Mutations in a nanobody directed at a DUF2285 domain-containing protein

The target was a DUF2285 domain-containing protein from Mesorhizobium: MPEIPPYEDSPPNVDAITDYDWRHRITYLRLFDAARDGADWREAVEIIFGFDVDAHPERAKRIYDSHLARARWMSEVGYRYLVQGRFVQ

The starting binder was this nanobody, numbered sequentially along its chain: QVQLQESGGGLVQAGGSLRLSCAASGRIDGNYIIGWFRKAPGKEREFVAAINLEFGTTYYADSVKGRFAFSRDNAKNTVYLQMNSLKPEDTAVYYCVALNFDGTSGSEIKVSLYWGQGTQVTVSS

Computed backbone of the complex, before any changes:
């Protein structure tokens, strides 16, 4: 029985970590790992989001592509914060 | 509070190897990025390498790619930077940094950055 945080078809596409991103950190990690391991995107969407791919295949693809792209951005954002000096200790 | 202790610096001939370690003490939760910066005489501090402990991704400055590599000790809160094929231009004080994302407050992300005290690496020609 999934208790997936409420999600949108696409995460915010901004150059900063958002509250949405924080709430979905585990979702991003699961997508990132699944893609690295070569998992079928349909299966990933059904398992991770609990979304019926056969019922809404175009929407499922949007959910997958947008969240995977954001997951990859999330995997790099710490590096960018360090090199761009976006904060001072 | 998190404290970082670097070790493994020293004097080595060009072509040699050193392994730096960064040991963290205090509370380290989740989303930590561990990184290394270096400061050489007459140069600005520069990024060397980073590892995202949650995603496992690593990043290296172009000048060190293929020569430097991260590893981790499963039993300790320690990361290592293996430095191979060292060159005189690698001479610097190397600082470990830790960056933690502590969640959001409204639309803002909370980020904490911790610095070690530095370890000297000297590569003779």

All structures and effects on binding described here were computed, not measured, and are at best reasonable predictions.

Candidate 1. Tyr114Phe changed a residue in the binder's CDR3 that had no consistent contact with the target. The mutation appeared to have little effect on predicted binding, and the starting design remained the baseline. Phenylalanine made no lasting contact either, so the hydroxyl was probably dispensable.

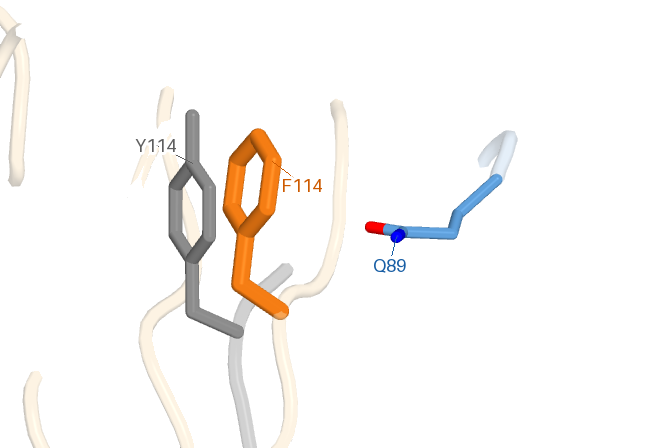
Tyr114Phe and target Gln89, with the old side chain in gray, the new one in orange and the target residue in blue. Each close-up shows one of several predicted models, with close polar atoms joined by dashes; some don't hold up in repeat predictions, and the text doesn't count them.

Candidate 2. Asn52Asp/Val111Ala altered a CDR2 asparagine that grazed target Met74 and Ser75, and a CDR3 valine that rested on target Tyr81 and Phe87. Placed in the baseline, the pair shifted predicted binding very unfavorably and was discarded. The complex could not be modelled reliably. Either the added charge or the shortened side chain could have been responsible.

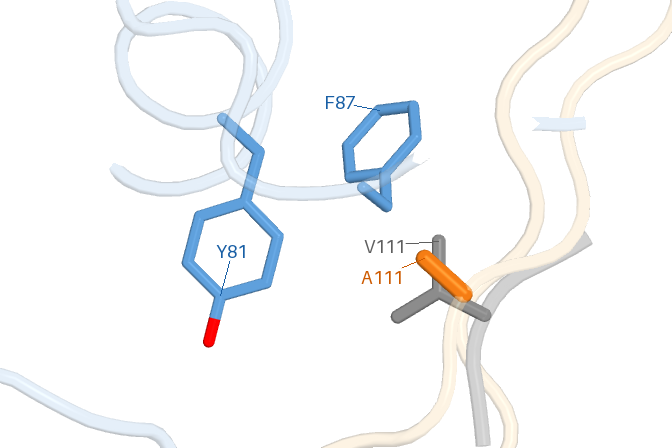
Val111Ala overlaid on the baseline pose, with target Tyr81 and Phe87.

Candidate 3. Phe55Asn/Tyr59Glu replaced two CDR2 aromatics. Phe55 lay against target Tyr28, Leu29, Phe32, Met74 and Ser75, while Tyr59 contacted target Glu76 and Tyr79 and hydrogen-bonded to the Ser75 backbone. The pair was highly unfavorable for predicted binding and was dropped. No dependable binding mode emerged, plausibly because smaller polar residues could not cover this largely nonpolar surface.

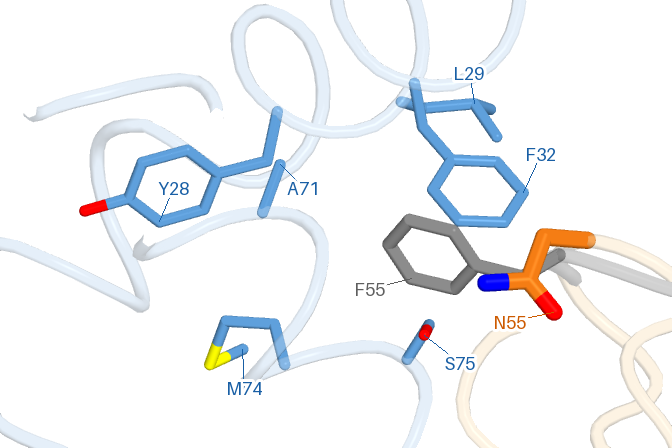
Phe55Asn overlaid on the baseline pose, with target Tyr28, Leu29, Phe32 and Met74.

Candidate 4. Asp102Ile removed a charge from a CDR3 position with no stable target contact. Predicted affinity was roughly maintained, and the baseline was kept. The isoleucine only brushed target Trp22, probably burying too little surface to matter.

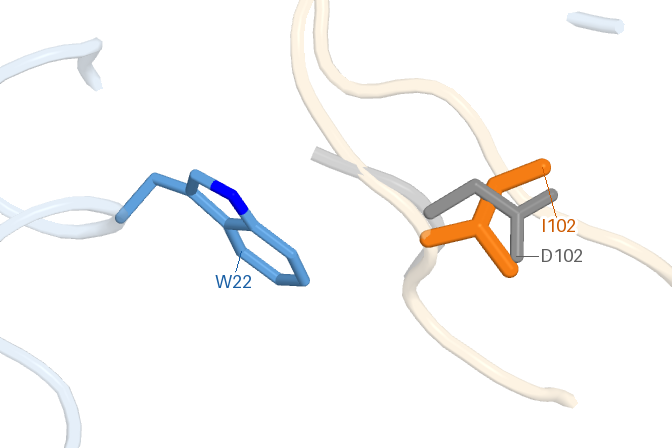
Asp102Ile with target Trp22.

Candidate 5. Gly103Arg added a long cationic side chain where CDR3 had only skimmed target Trp22. The mutation appeared to improve predicted binding and entered the baseline. Arg103 formed a salt bridge with target Asp19 and lay against Trp22, while binder Thr104 stopped packing against Asp19. Pairing with the acid while covering the adjacent ring likely outweighed that loss.

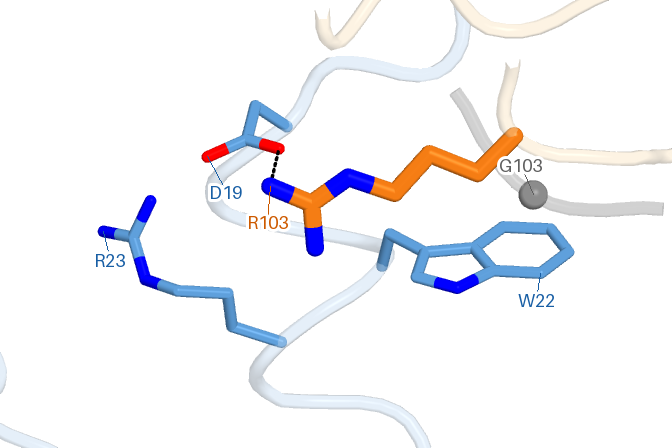
Gly103Arg with target Asp19, Trp22 and Arg23.

Candidate 6. Ile33Ser/Tyr59Met changed the CDR1 isoleucine covering target Gly78 and the CDR2 tyrosine that engaged target Tyr79 and the Ser75 backbone. In the baseline, these mutations shifted modelled binding sharply for the worse and were not kept. The binder could not be placed with confidence. Serine offers less nonpolar surface and methionine lacks tyrosine's hydroxyl, so either may have contributed.

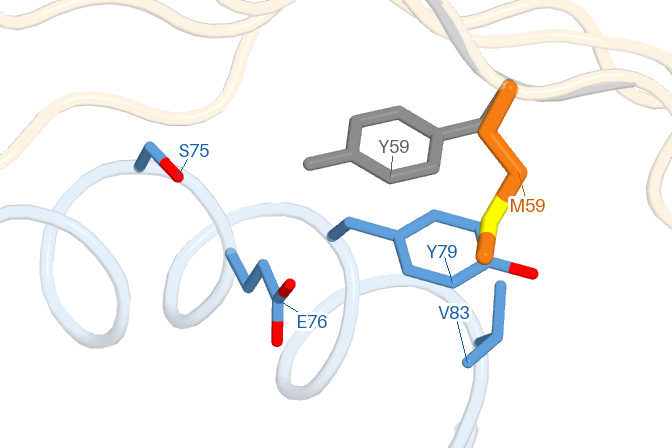
Tyr59Met overlaid on the baseline pose, with target Ser75, Glu76, Tyr79 and Val83.

Candidate 7. Tyr32Leu replaced a CDR1 aromatic that had no persistent target contact. It was about neutral for predicted binding and was not adopted. Leucine found no partner either, and binder Phe47 lost contact with target Leu82 at no evident cost.

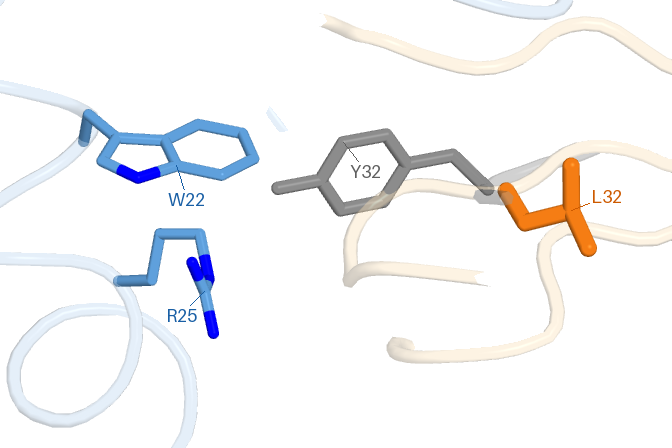
Tyr32Leu with target Trp22 and Arg25.

Candidate 8. Phe55Trp/Val97Thr enlarged the CDR2 ring seated among target Tyr28, Leu29, Phe32, Met74 and Ser75, and made a CDR3 contact with target Leu82 more polar. Predicted affinity decreased relative to the baseline, which was retained. Trp55 additionally reached target Ala71, and Thr97 nearly lost Leu82, which binder Leu113 picked up. Crowding at position 55 or weaker packing at 97 were both possible causes.

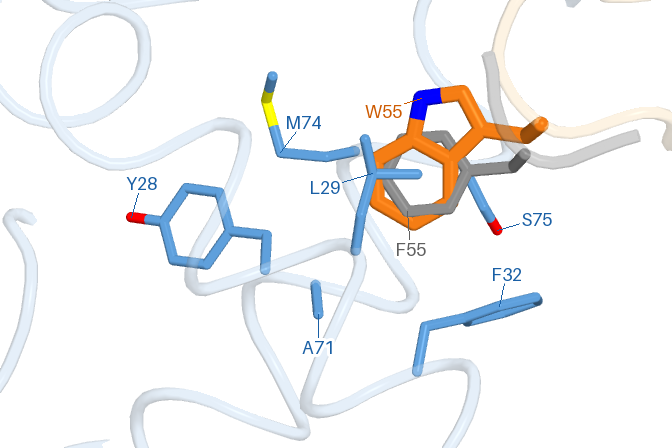
Phe55Trp with target Tyr28, Leu29, Phe32, Ala71, Met74 and Ser75.

Candidate 9. Ile109Arg put a charge at a CDR3 position that sat against target Ile17 and Trp22. It appeared to impair predicted binding and was rejected. Arginine made only glancing contact with target Ile17, Thr18 and Trp22, and binder Leu99 replaced Val97 against target Leu82. The Ile17 and Trp22 surface probably suited a compact hydrophobic partner better.

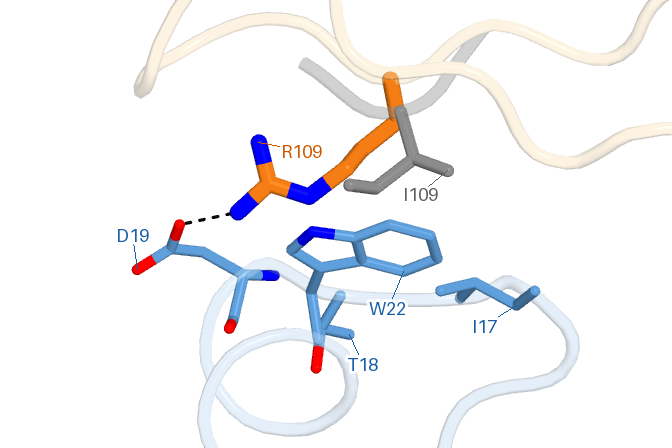
Ile109Arg with target Ile17, Thr18, Asp19 and Trp22.

Candidate 10. Phe55Trp, this time alone, again enlarged the ring facing the target patch around Leu29, Phe32 and Met74. It shifted predicted binding very unfavorably, and the baseline stood. Tryptophan touched the same residues as phenylalanine, so the contacts did not explain the loss, although a poorer fit of the larger ring was plausible. Why the penalty had been milder alongside Val97Thr was unclear.

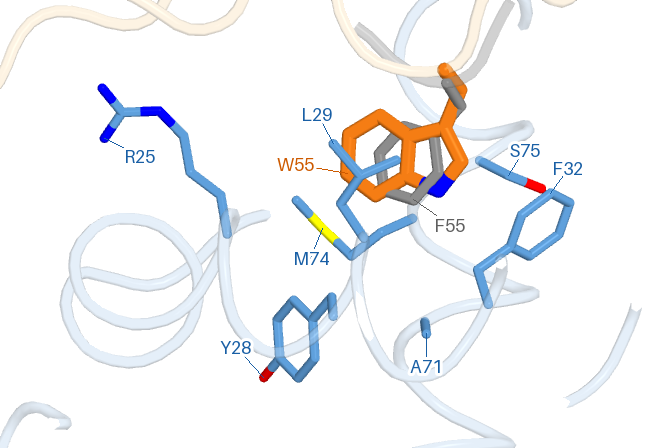
Phe55Trp with target Arg25, Tyr28, Leu29, Phe32 and Met74.

Candidate 11. Glu54Leu removed a CDR2 salt bridge to target Arg25. The mutation was favorable for predicted binding and was carried forward. Leu54 packed against target Arg25 and Leu29. Elsewhere, binder Leu99 gained contact with target Leu82, and binder Arg103 came near the like charge of target Arg23. Extending the hydrophobic contact beside binder Phe55 was probably worth more than an ion pair competing with water.

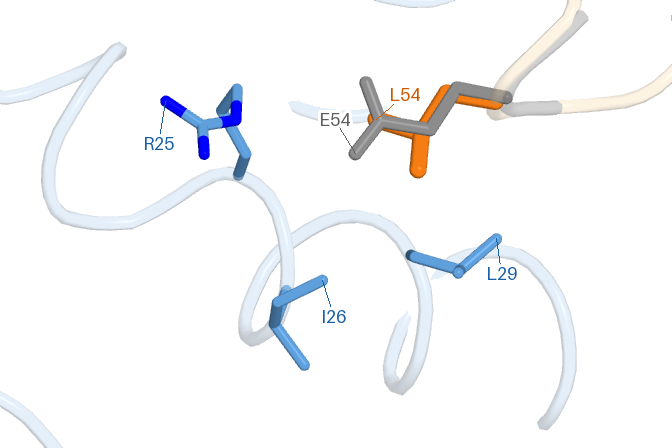
Glu54Leu with target Arg25, Ile26 and Leu29.

Candidate 12. Ser107Gly/Val111Ile altered two CDR3 residues. Ser107 contacted target Asp19, while Val111 rested on target Tyr81 and Phe87 and shared a backbone hydrogen bond with Val88. Computed affinity stayed near that of the baseline, which was kept. Gly107 only grazed Asp19, and Ile111 held both rings but lost the hydrogen bond. Binder Phe47 also left target Leu82. Extra bulk at 111 brought no evident benefit in this pairing.

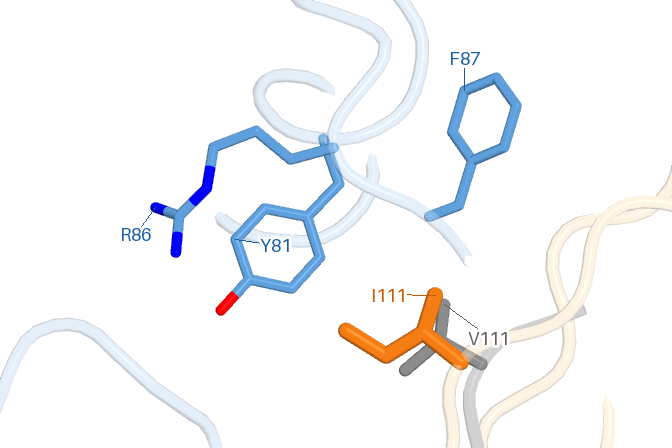
Val111Ile with target Tyr81, Arg86 and Phe87.

Candidate 13. Tyr32Phe/Leu99Tyr changed a CDR1 residue in marginal contact with target Met74 and a CDR3 leucine nestled among target Gly78, Tyr81, Leu82 and Phe87. The pair appeared to weaken modelled binding and was dropped. Phe32 had no regular partner. Tyr99 hydrogen-bonded to the target Arg86 backbone but gave up Gly78 and Phe87. Binder Val111 lost target Phe87 and Val88, and binder Leu54 lost target Leu29, suggesting that the larger ring disturbed the fit.

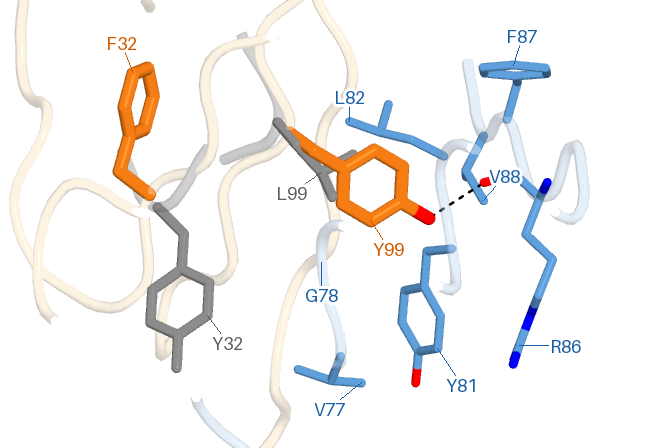
Tyr32Phe/Leu99Tyr with target Gly78, Tyr81, Leu82, Arg86 and Phe87.

Candidate 14. Phe55Val shrank the CDR2 residue spanning target Tyr28, Leu29, Phe32, Met74 and Ser75. Introduced into the baseline, it caused a large unfavorable shift in predicted binding and was discarded. Valine reached only Phe32 and Ser75, and binder Leu54, Thr57 and Val97 also lost interactions. New hydrogen bonds from binder Tyr32 and Tyr59 apparently could not compensate for an underfilled hydrophobic patch.

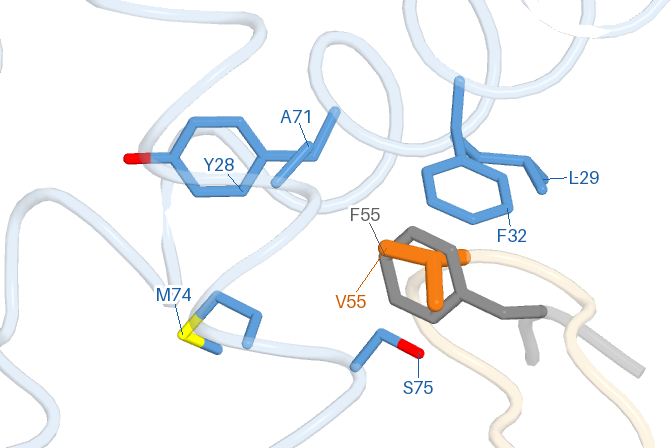
Phe55Val with target Tyr28, Leu29, Phe32, Met74 and Ser75.

Candidate 15. Phe101His/Arg103Trp replaced the CDR3 ring contacting target Ile17, Trp22, Gly78 and Tyr81, and the arginine that engaged target Asp19 and Trp22. The pair was unfavorable for predicted binding and was not kept. His101 retained only Ile17, while Trp103 lay against Asp19 and Trp22 without a salt bridge. Packing against target Leu29 and Leu82 also thinned. Reduced hydrophobic coverage, the missing ion pair or both could have accounted for this.

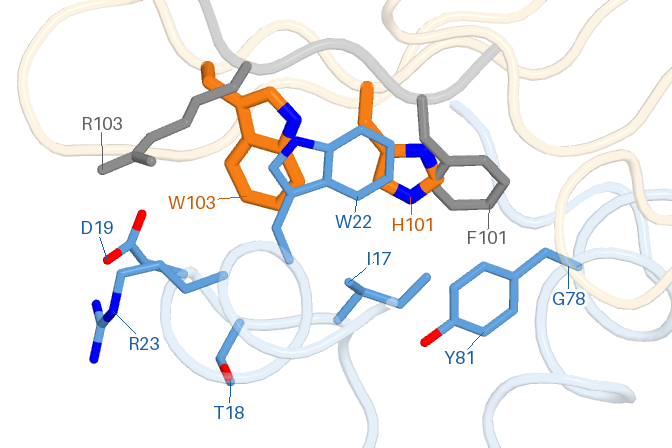
Phe101His/Arg103Trp with target Ile17, Asp19, Trp22, Gly78 and Tyr81.

Candidate 16. Ile33Val/Val111Ala trimmed the CDR1 residue over target Gly78 and the CDR3 residue engaging target Tyr81, Phe87 and the Val88 backbone. Predicted affinity increased, and this candidate became the baseline. Both smaller residues preserved those interactions, while binder Ile109 gained target Asp19 and binder Phe101 lost target Gly78. Less bulk may have allowed closer seating, but the contacts gave no clear explanation and neither mutation was tested alone.

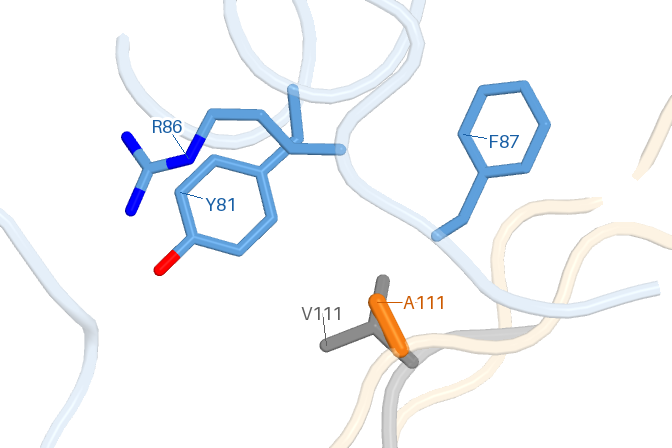
Val111Ala with target Tyr81, Arg86 and Phe87.

Candidate 17. Asn100Arg/Ser107Gly changed a CDR3 asparagine without sustained target contact and a serine that now only brushed target Asp19. The pair appeared to improve predicted binding and joined the baseline. Neither new residue gained a contact. Binder Phe101 regained target Gly78, whereas binder Tyr32 lost target Met74 and Gly78, and binder Ile109 lost Asp19. These changes did not account for the gain, which may have reflected loop shape or overall charge.

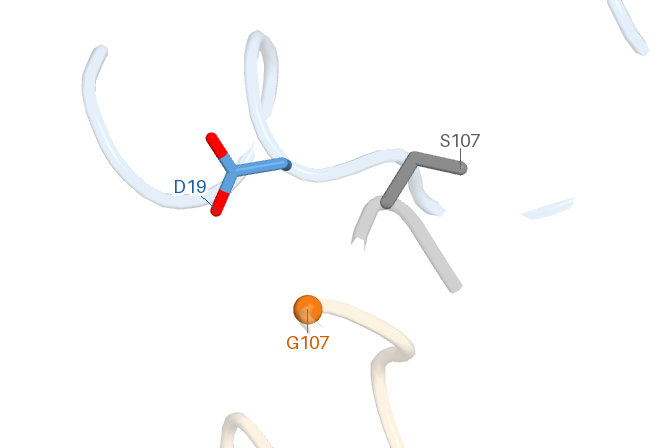
Ser107Gly with target Asp19.

Candidate 18. Asn52Asp/Phe101Met altered the CDR2 asparagine bordering target Met74 and Ser75, and the CDR3 ring against target Ile17, Trp22, Gly78 and Tyr81. Placed in the baseline, the pair shifted predicted binding steeply downward and was rejected. No reliable complex was obtained, as in candidate 2. Both carried Asn52Asp, which cast suspicion on a charge there, although losing the ring could also have sufficed.

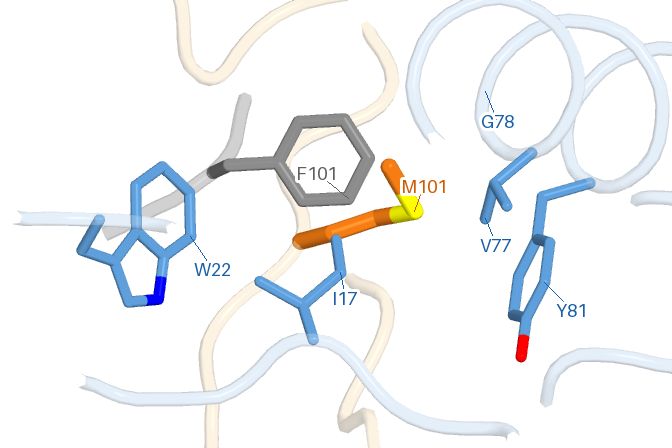
Phe101Met overlaid on the baseline pose, with target Ile17, Trp22, Gly78 and Tyr81.

Candidate 19. Asn31Ser/Ser112His changed a CDR1 asparagine that contacted target Trp22 and hydrogen-bonded to Arg25, and a CDR3 serine skimming target Phe87 and Val88. The pair was roughly neutral for predicted binding, and the baseline was unchanged. Ser31 only grazed Trp22 and Arg25, and His112 scarcely reached Val88, suggesting that the lost hydrogen bond was not essential.

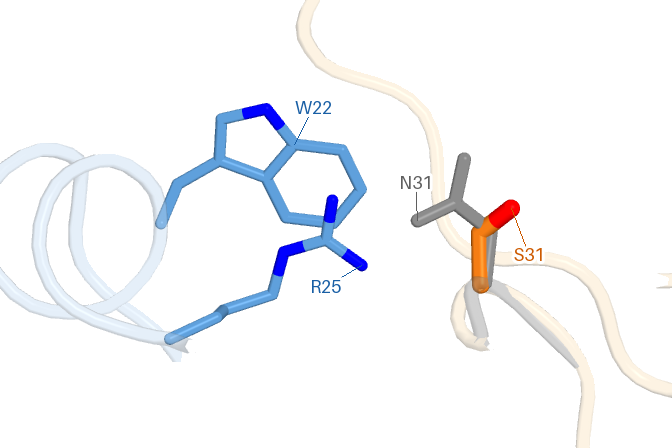
Asn31Ser with target Trp22 and Arg25.

The best design was candidate 17, which carried Ile33Val/Glu54Leu/Asn100Arg/Gly103Arg/Ser107Gly/Val111Ala. It had a confidently modelled interface and was predicted to bind far better than the starting nanobody. Its sequence was: QVQLQESGGGLVQAGGSLRLSCAASGRIDGNYVIGWFRKAPGKEREFVAAINLLFGTTYYADSVKGRFAFSRDNAKNTVYLQMNSLKPEDTAVYYCVALRFDRTSGGEIKASLYWGQGTQVTVSS

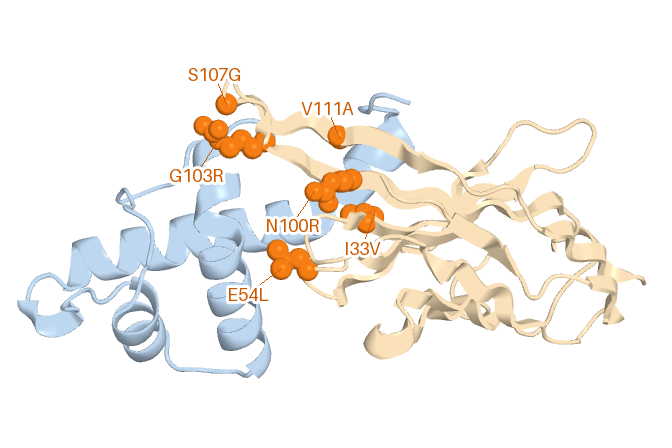
The final complex, with the target in pale blue, the binder in pale orange and side chains differing from the start as orange spheres.

Overall, the predictions favored closely sized hydrophobic side chains against the target's helices. In CDR2, they favored phenylalanine at 55 on the target patch of Tyr28, Leu29, Phe32 and Met74, with leucine at 54 extending over Arg25 and Leu29. Binder Thr57 and Tyr59 supplied hydrogen bonds to the target Ser75 backbone, although neither was tested alone. In CDR3, the predictions favored arginine at 103 for target Asp19 and Trp22, and isoleucine at 109 for target Ile17 and Trp22. Paired mutations gave less direct support for keeping binder Leu99 and Phe101, for small nonpolar residues at 33 and 111, and for Arg100 together with Gly107.

The predictions disfavored either enlarging or shrinking binder Phe55, and placing arginine at 109. Aspartate at 52, serine at 33, tyrosine at 99 and replacements of Tyr59 or Phe101 also appeared best avoided, though each was seen only alongside another mutation.